The target is an R13L1/DRL21-like leucine-rich repeat protein from Phtheirospermum japonicum, possibly just one domain of it.

Target sequence: MEHWDSLPDQLQHLTSLQELWLSDFGIEALPEWFGNLSSLNILQLIRFKKLRHLPSKQAMQRLSKLTRLHIVECPLLLLNDELPQIVDSEWPKISHIPTVYVDHHRISSDCY

The starting design was a 69-residue minibinder: MYKARLFIDMENKVAILATIPEDEEFDEYLAELFEYLKKKYNPIVIEAKTKEELYKKVAKVLEEVVANQ

Co-folded model of the target and the binder:
Amino acid sequence: MEHWDSLPDQLQHLTSLQELWLSDFGIEALPEWFGNLSSLNILQLIRFKKLRHLPSKQAMQRLSKLTRLHIVECPLLLLNDELPQIVDSEWPKISHIPTVYVDHHRISSDCY
Amino acid sequence: MYKARLFIDMENKVAILATIPEDEEFDEYLAELFEYLKKKYNPIVIEAKTKEELYKKVAKVLEEVVANQ
Repeated sequence: MEHWDSLPDQLQHLTSLQELWLSDFGIEALPEWFGNLSSLNILQLIRFKKLRHLPSKQAMQRLSKLTRLHIVECPLLLLNDELPQIVDSEWPKISHIPTVYVDHHRISSDCY
Repeated sequence: MYKARLFIDMENKVAILATIPEDEEFDEYLAELFEYLKKKYNPIVIEAKTKEELYKKVAKVLEEVVANQ
């Protein structure tokens, strides 16, 4: 769907947000402007069934206050169905974040 | 009919945006958050016949939030 193949661009201007939950979008990649949300402490991505690409490592590192990331039911980011492990291409983008949950399991860098 | 549920609280710096087919069940995690927030702030439900109309309505709400921050 073209309409839900992007996030509302207006979100990029809410730079004071500390907590953002997004659910049921059909985008394939998160936009780089996520790195502009520099106050963000908690980010939750729920049921992004087509999402293959997080923002770049550089963009994710601009989120210097981000301490908790939840990825729930985003199957194309996962290595396989049995273990909540992020594919190798995407894990380096988020491995610096103190707490990462995938499908409600906390993820350790030991798995990479 | 296409629906989106928005909860935007700029005093507490929280935004929750969900696109939902009519009356479909949220997952348990999101449902718990919405249940908590409904006790303080009812989420805005936006409806439209097409996804394009829904997007325009959501964008307009967000434009007003941006203008007032």

The site centred on the target strand from E19 to S23, flanked by W4, P8, Q10 and L14 on one side and R47 and H104 on the other. The binder's second strand paired with that strand, and its two helices covered the flanks. All structures and effects on binding below were computed from modelled interfaces, not measured. The baseline means the best design at each point.

## Trial 1: position 15

Changing A to N at position 15, in the binder's second strand, was predicted to weaken binding. Alanine had packed against target L17 and made backbone hydrogen bonds with target E19 and W21. Asparagine lost the bond to W21, suggesting that a larger, polar side chain disturbed the pairing.

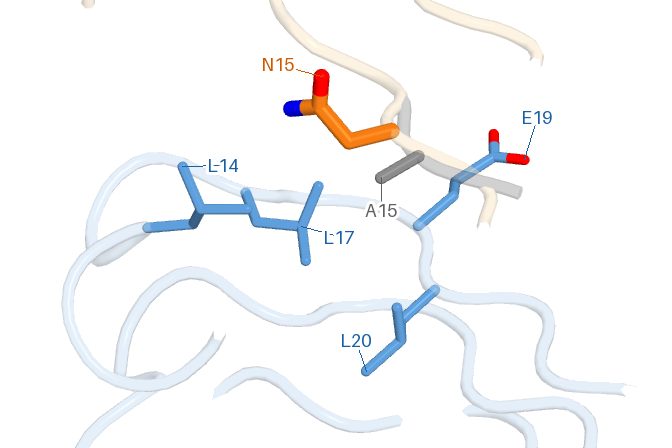
A to N at position 15 near target L17 and E19, with the old side chain gray, the new one orange and target residues blue. Each close-up shows one of several predicted models, with close polar atoms joined by dashes; some don't hold up in repeat predictions, and the text doesn't count them.

## Trial 2: position 14

With V to A at position 14, predicted affinity was lower. Valine had rested against target E19, whereas alanine only grazed E19 and L17. Valine's branched side chain also favors strand geometry, so the edit may have cost both packing and rigidity.

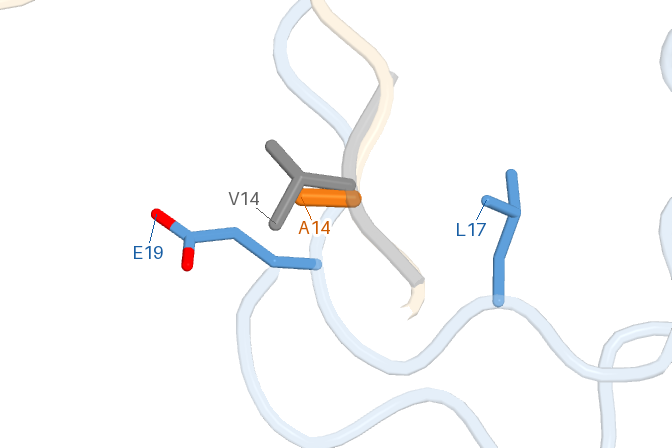
V to A at position 14, beside target L17 and E19.

## Trial 3: positions 14 and 56

Together, V to Y at position 14 and K to M at position 56 were predicted to impair binding. Tyrosine still touched target E19, and position 56, in the second helix, had no lasting target contact either way. Binder K51 and V65 lost contact with target M1 and L14, respectively, but neither edit could be singled out.

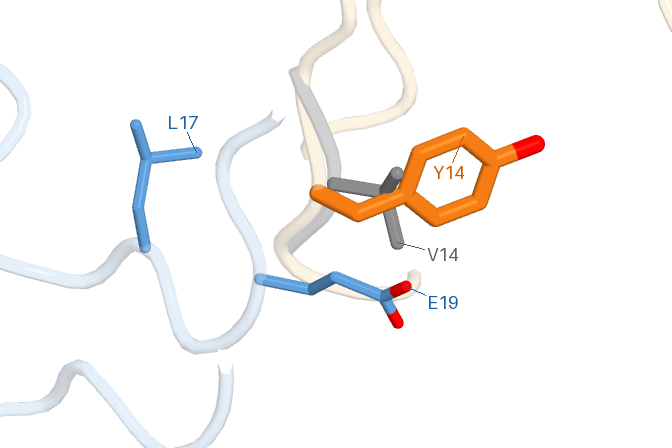
V to Y at position 14, with target L17 and E19.

## Trial 4: position 59

The edit A to V at position 59 was predicted to improve binding. Alanine had hardly reached target Q10 from the second helix, while valine packed against it. Binder Y55 also gained a hydrogen bond to target S6, and binder Y29 and L37 met target V72 and W21. A little extra bulk probably seated the binder better. This design became the baseline.

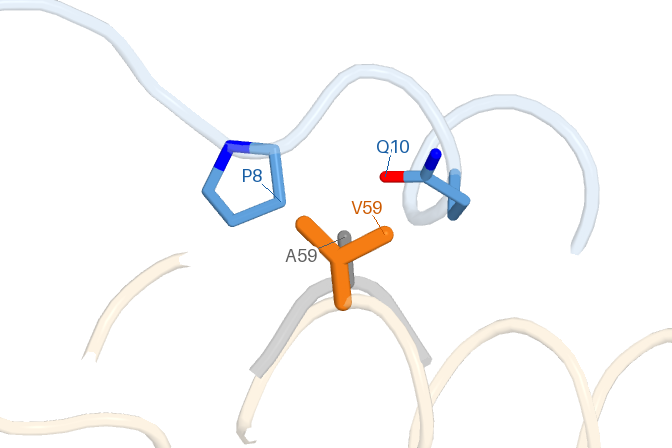
A to V at position 59, near target P8 and Q10.

## Trial 5: position 26

Replacing a loop residue, F to Y at position 26, was predicted to be tolerated. Either ring lay against target R47, and the added hydroxyl brought no evident gain. The baseline stood.

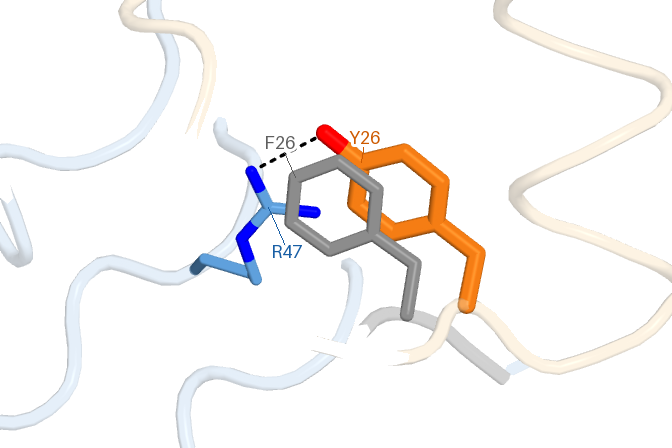
F to Y at position 26, next to target R47.

## Trial 6: positions 16 and 29

Predicted affinity was about the same after I to L at position 16 and Y to T at position 29. Leucine preserved the strand's contact with target W21. In the first helix, threonine gave up tyrosine's packing on target V72 and H104 and its hydrogen bond to H104. Those contacts seemed dispensable, unless leucine compensated. Neither edit was kept.

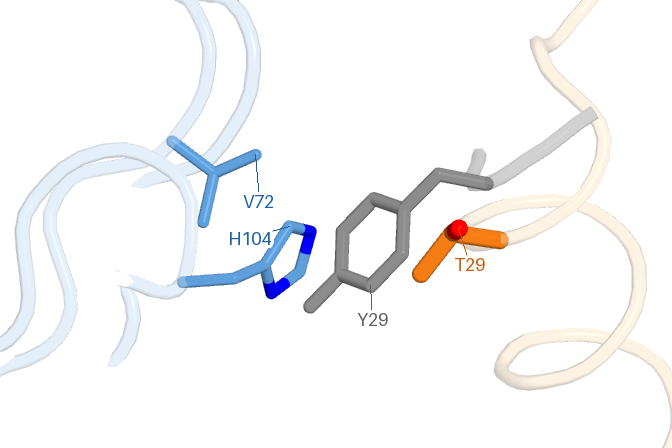
Y to T at position 29, with target V72 and H104.

## Trial 7: position 62

The edit L to I at position 62 left predicted binding essentially unchanged and was not retained. Both isomers reached from the second helix to target P8, Q10 and L11, so this largely nonpolar patch apparently accepted either shape.

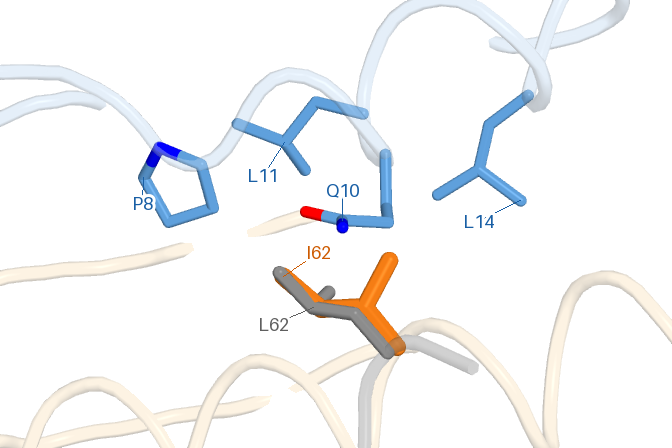
L to I at position 62, among target P8, Q10, L11 and L14.

## Trial 8: position 36

In the first helix, Y to F at position 36 was predicted to be tolerated. The ring packed against target W21 with or without its hydroxyl, which suggested the polar group contributed little. The baseline kept its tyrosine.

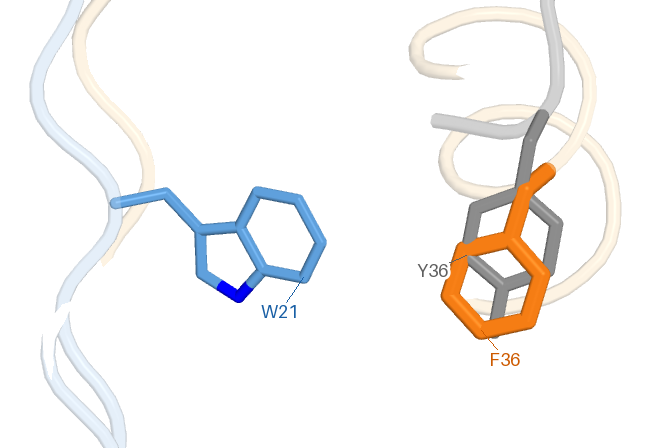
Y to F at position 36, beside target W21.

## Trial 9: positions 30 and 63

A design with L to K at position 30 and E to Q at position 63 was expected to be a weaker binder. Leucine, in the first helix, had contacted target R47 and E73. Lysine lost E73 and put a positive charge near R47, while position 63 still touched target Q10. Repulsion was a plausible cause, though the edits were not separated.

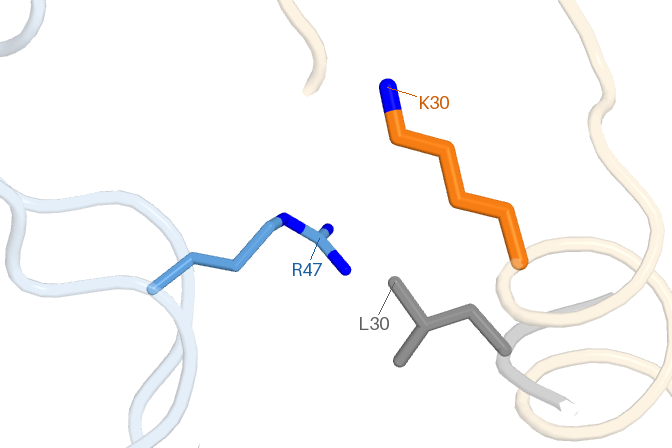
L to K at position 30 near target R47, with the old binder superimposed on the new pose.

## Trial 10: positions 59 and 66

Combining V to K at position 59 with V to T at position 66 was predicted to be severely damaging. Lysine scarcely reached target Q10, and the other contacts gained in trial 4 disappeared. Threonine still met target H13 and L14, but brought a hydroxyl to a previously nonpolar contact. Either change in the second helix could have contributed.

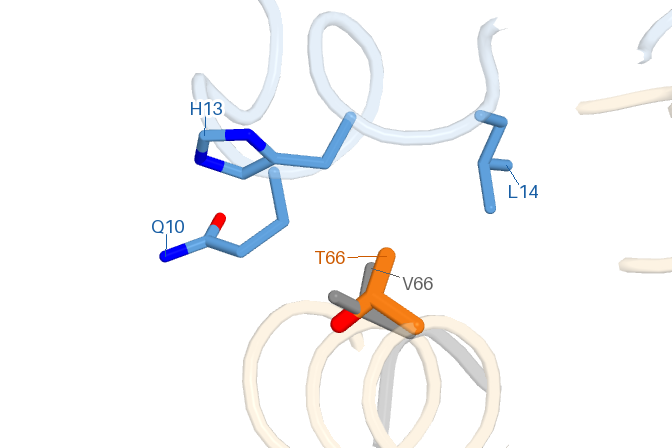
V to T at position 66, with target Q10, H13 and L14.

## Trial 11: position 59

On its own, V to Y at position 59 was predicted to weaken binding. Tyrosine packed against target Q10 and added a hydrogen bond to it, yet binder Y55 lost its bond to target S6. The position seemed to suit moderate bulk, with alanine too small and tyrosine too large.

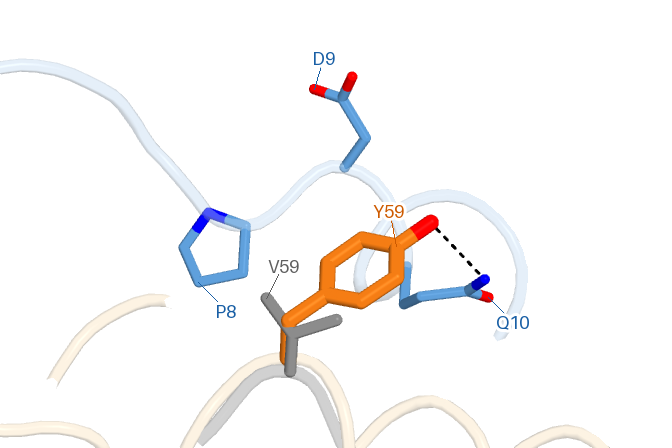
V to Y at position 59, near target P8, D9 and Q10.

## Trial 12: positions 19 and 26

Predicted affinity was much higher with T to P at position 19 and F to Y at position 26. At the end of the pairing strand, threonine had hydrogen-bonded to the backbone of target S23 and D24. Proline lost those bonds but packed against target D24 as well as W4 and F25. Binder F34 gained contact with target I46 and binder K51 bonded to the backbone of target E2, although binder V59 left target Q10.

Position 26 still touched target R47, and that edit alone had been neutral in trial 5. Proline therefore probably drove the gain, perhaps by fixing the strand's end in a well-fitting shape. Both edits entered the baseline.

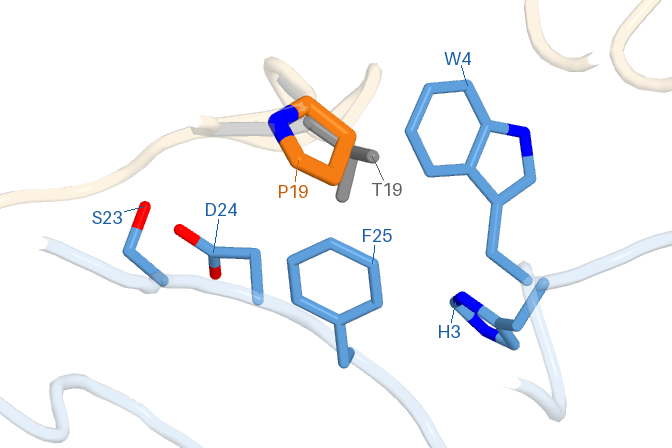
T to P at position 19, among target W4, S23, D24 and F25.

## Trial 13: positions 18 and 63

The pair A to E at position 18 and E to Q at position 63 was predicted to impair binding. Alanine had just brushed target S23, whereas glutamate placed a negative charge near target D24. Position 63 kept its contact with target Q10. Repulsion may explain the result, but glutamine 63 was also present in trial 9 and could not be ruled out.

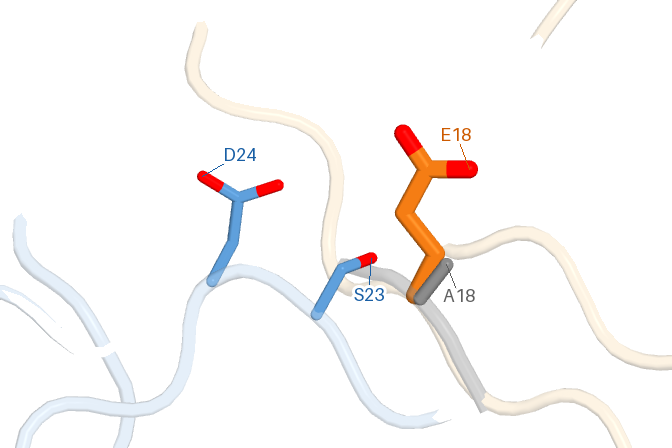
A to E at position 18, beside target S23 and D24.

## Trial 14: position 17

The edit L to N at position 17 was predicted to weaken binding sharply. Leucine had nestled among target P8, L11, L22 and F25, its backbone paired with target W21 and S23. Asparagine made only a hydrogen bond to S23, and binder N12 now paired with target Q18 and E19. A polar side chain apparently could not hold the strand in this hydrophobic pocket.

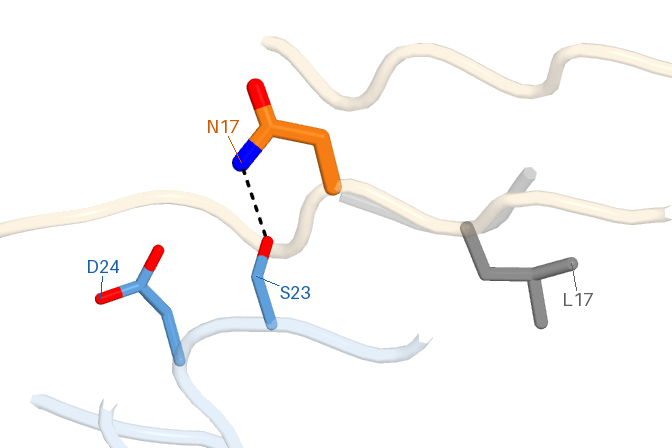
L to N at position 17 near target S23 and D24, with the old binder superimposed on the new pose.

## Trial 15: position 17

Changing L to V at position 17 was predicted to be tolerated. Valine no longer reached target P8 or L11, but retained L22, F25 and the backbone pairing. Nonpolar character seemed to matter more here than length. Leucine stayed in the baseline.

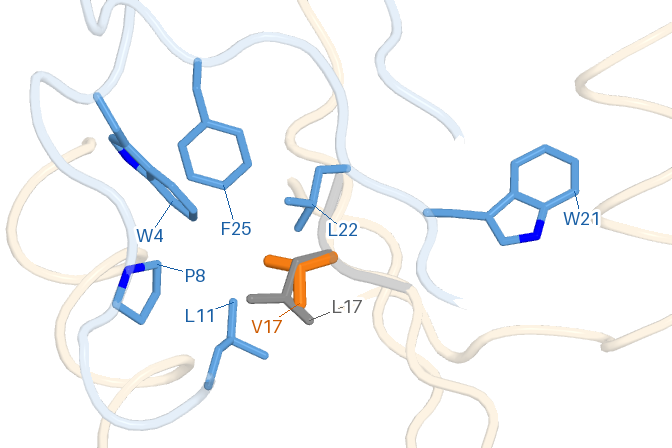
L to V at position 17, surrounded by target P8, L11, L22 and F25.

## Trial 16: positions 15 and 29

With A to L at position 15 and Y to E at position 29, the design was expected to be a far weaker binder. Leucine kept the backbone pairing and added contact with target L20, but binder P19 lost target F25. Glutamate touched target H104 while losing V72 and D103. Crowding at position 15 would agree with trial 1, although an acid near target D103 might also have hurt.

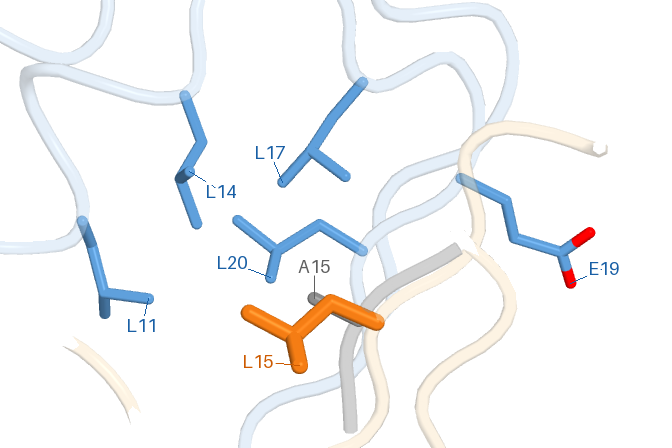
A to L at position 15, with target L17, E19 and L20.

## Trial 17: positions 30 and 37

Making L to Q at position 30 and L to F at position 37 was predicted to be strongly damaging. Glutamine kept target R47 but lost V72 and E73. Phenylalanine still met target W21, while binder L33 and F34 lost target W21 and I46, respectively. Added polarity, added bulk or both may have unseated the first helix.

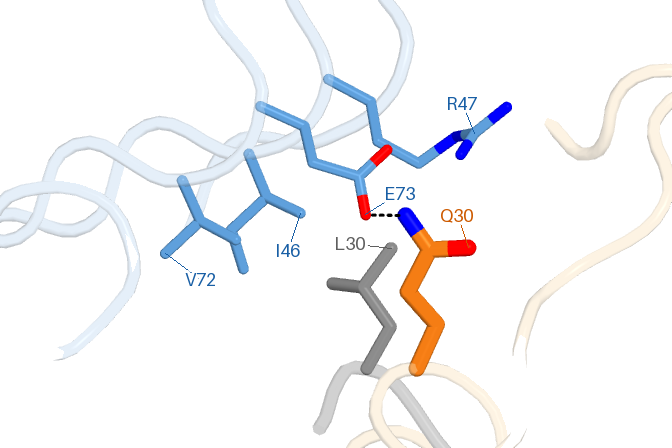
L to Q at position 30, near target I46, R47, V72 and E73.

## The final design

The best design came from trial 12 and carried T to P at position 19, F to Y at position 26 and A to V at position 59. Its interface was modelled with confidence, and its predicted affinity was far higher than the starting design's.

Final sequence: MYKARLFIDMENKVAILAPIPEDEEYDEYLAELFEYLKKKYNPIVIEAKTKEELYKKVVKVLEEVVANQ

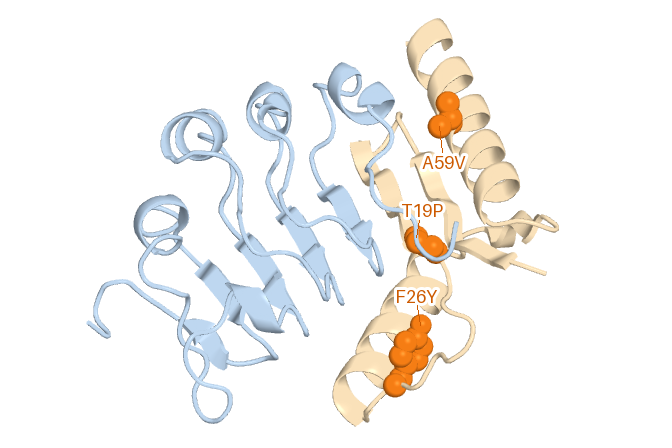
The final complex, with the target pale blue, the binder pale orange and side chains that differ from the start as orange spheres.

The predictions favored a binder strand paired along target Q18 to S23, with valine at position 14, a small alanine at 15, leucine or valine at 17 and proline at 19. On the helices, they favored valine at 59, leucine or isoleucine at 62, and nonpolar or aromatic packing around target W21. Leucine at 30 was probably worth keeping too.

They disfavored asparagine at binder positions 15 and 17, alanine at 14 and tyrosine at 59. Less certainly, because the evidence came from paired edits, they argued against bulk at 15 and against like charges beside target R47 or D24.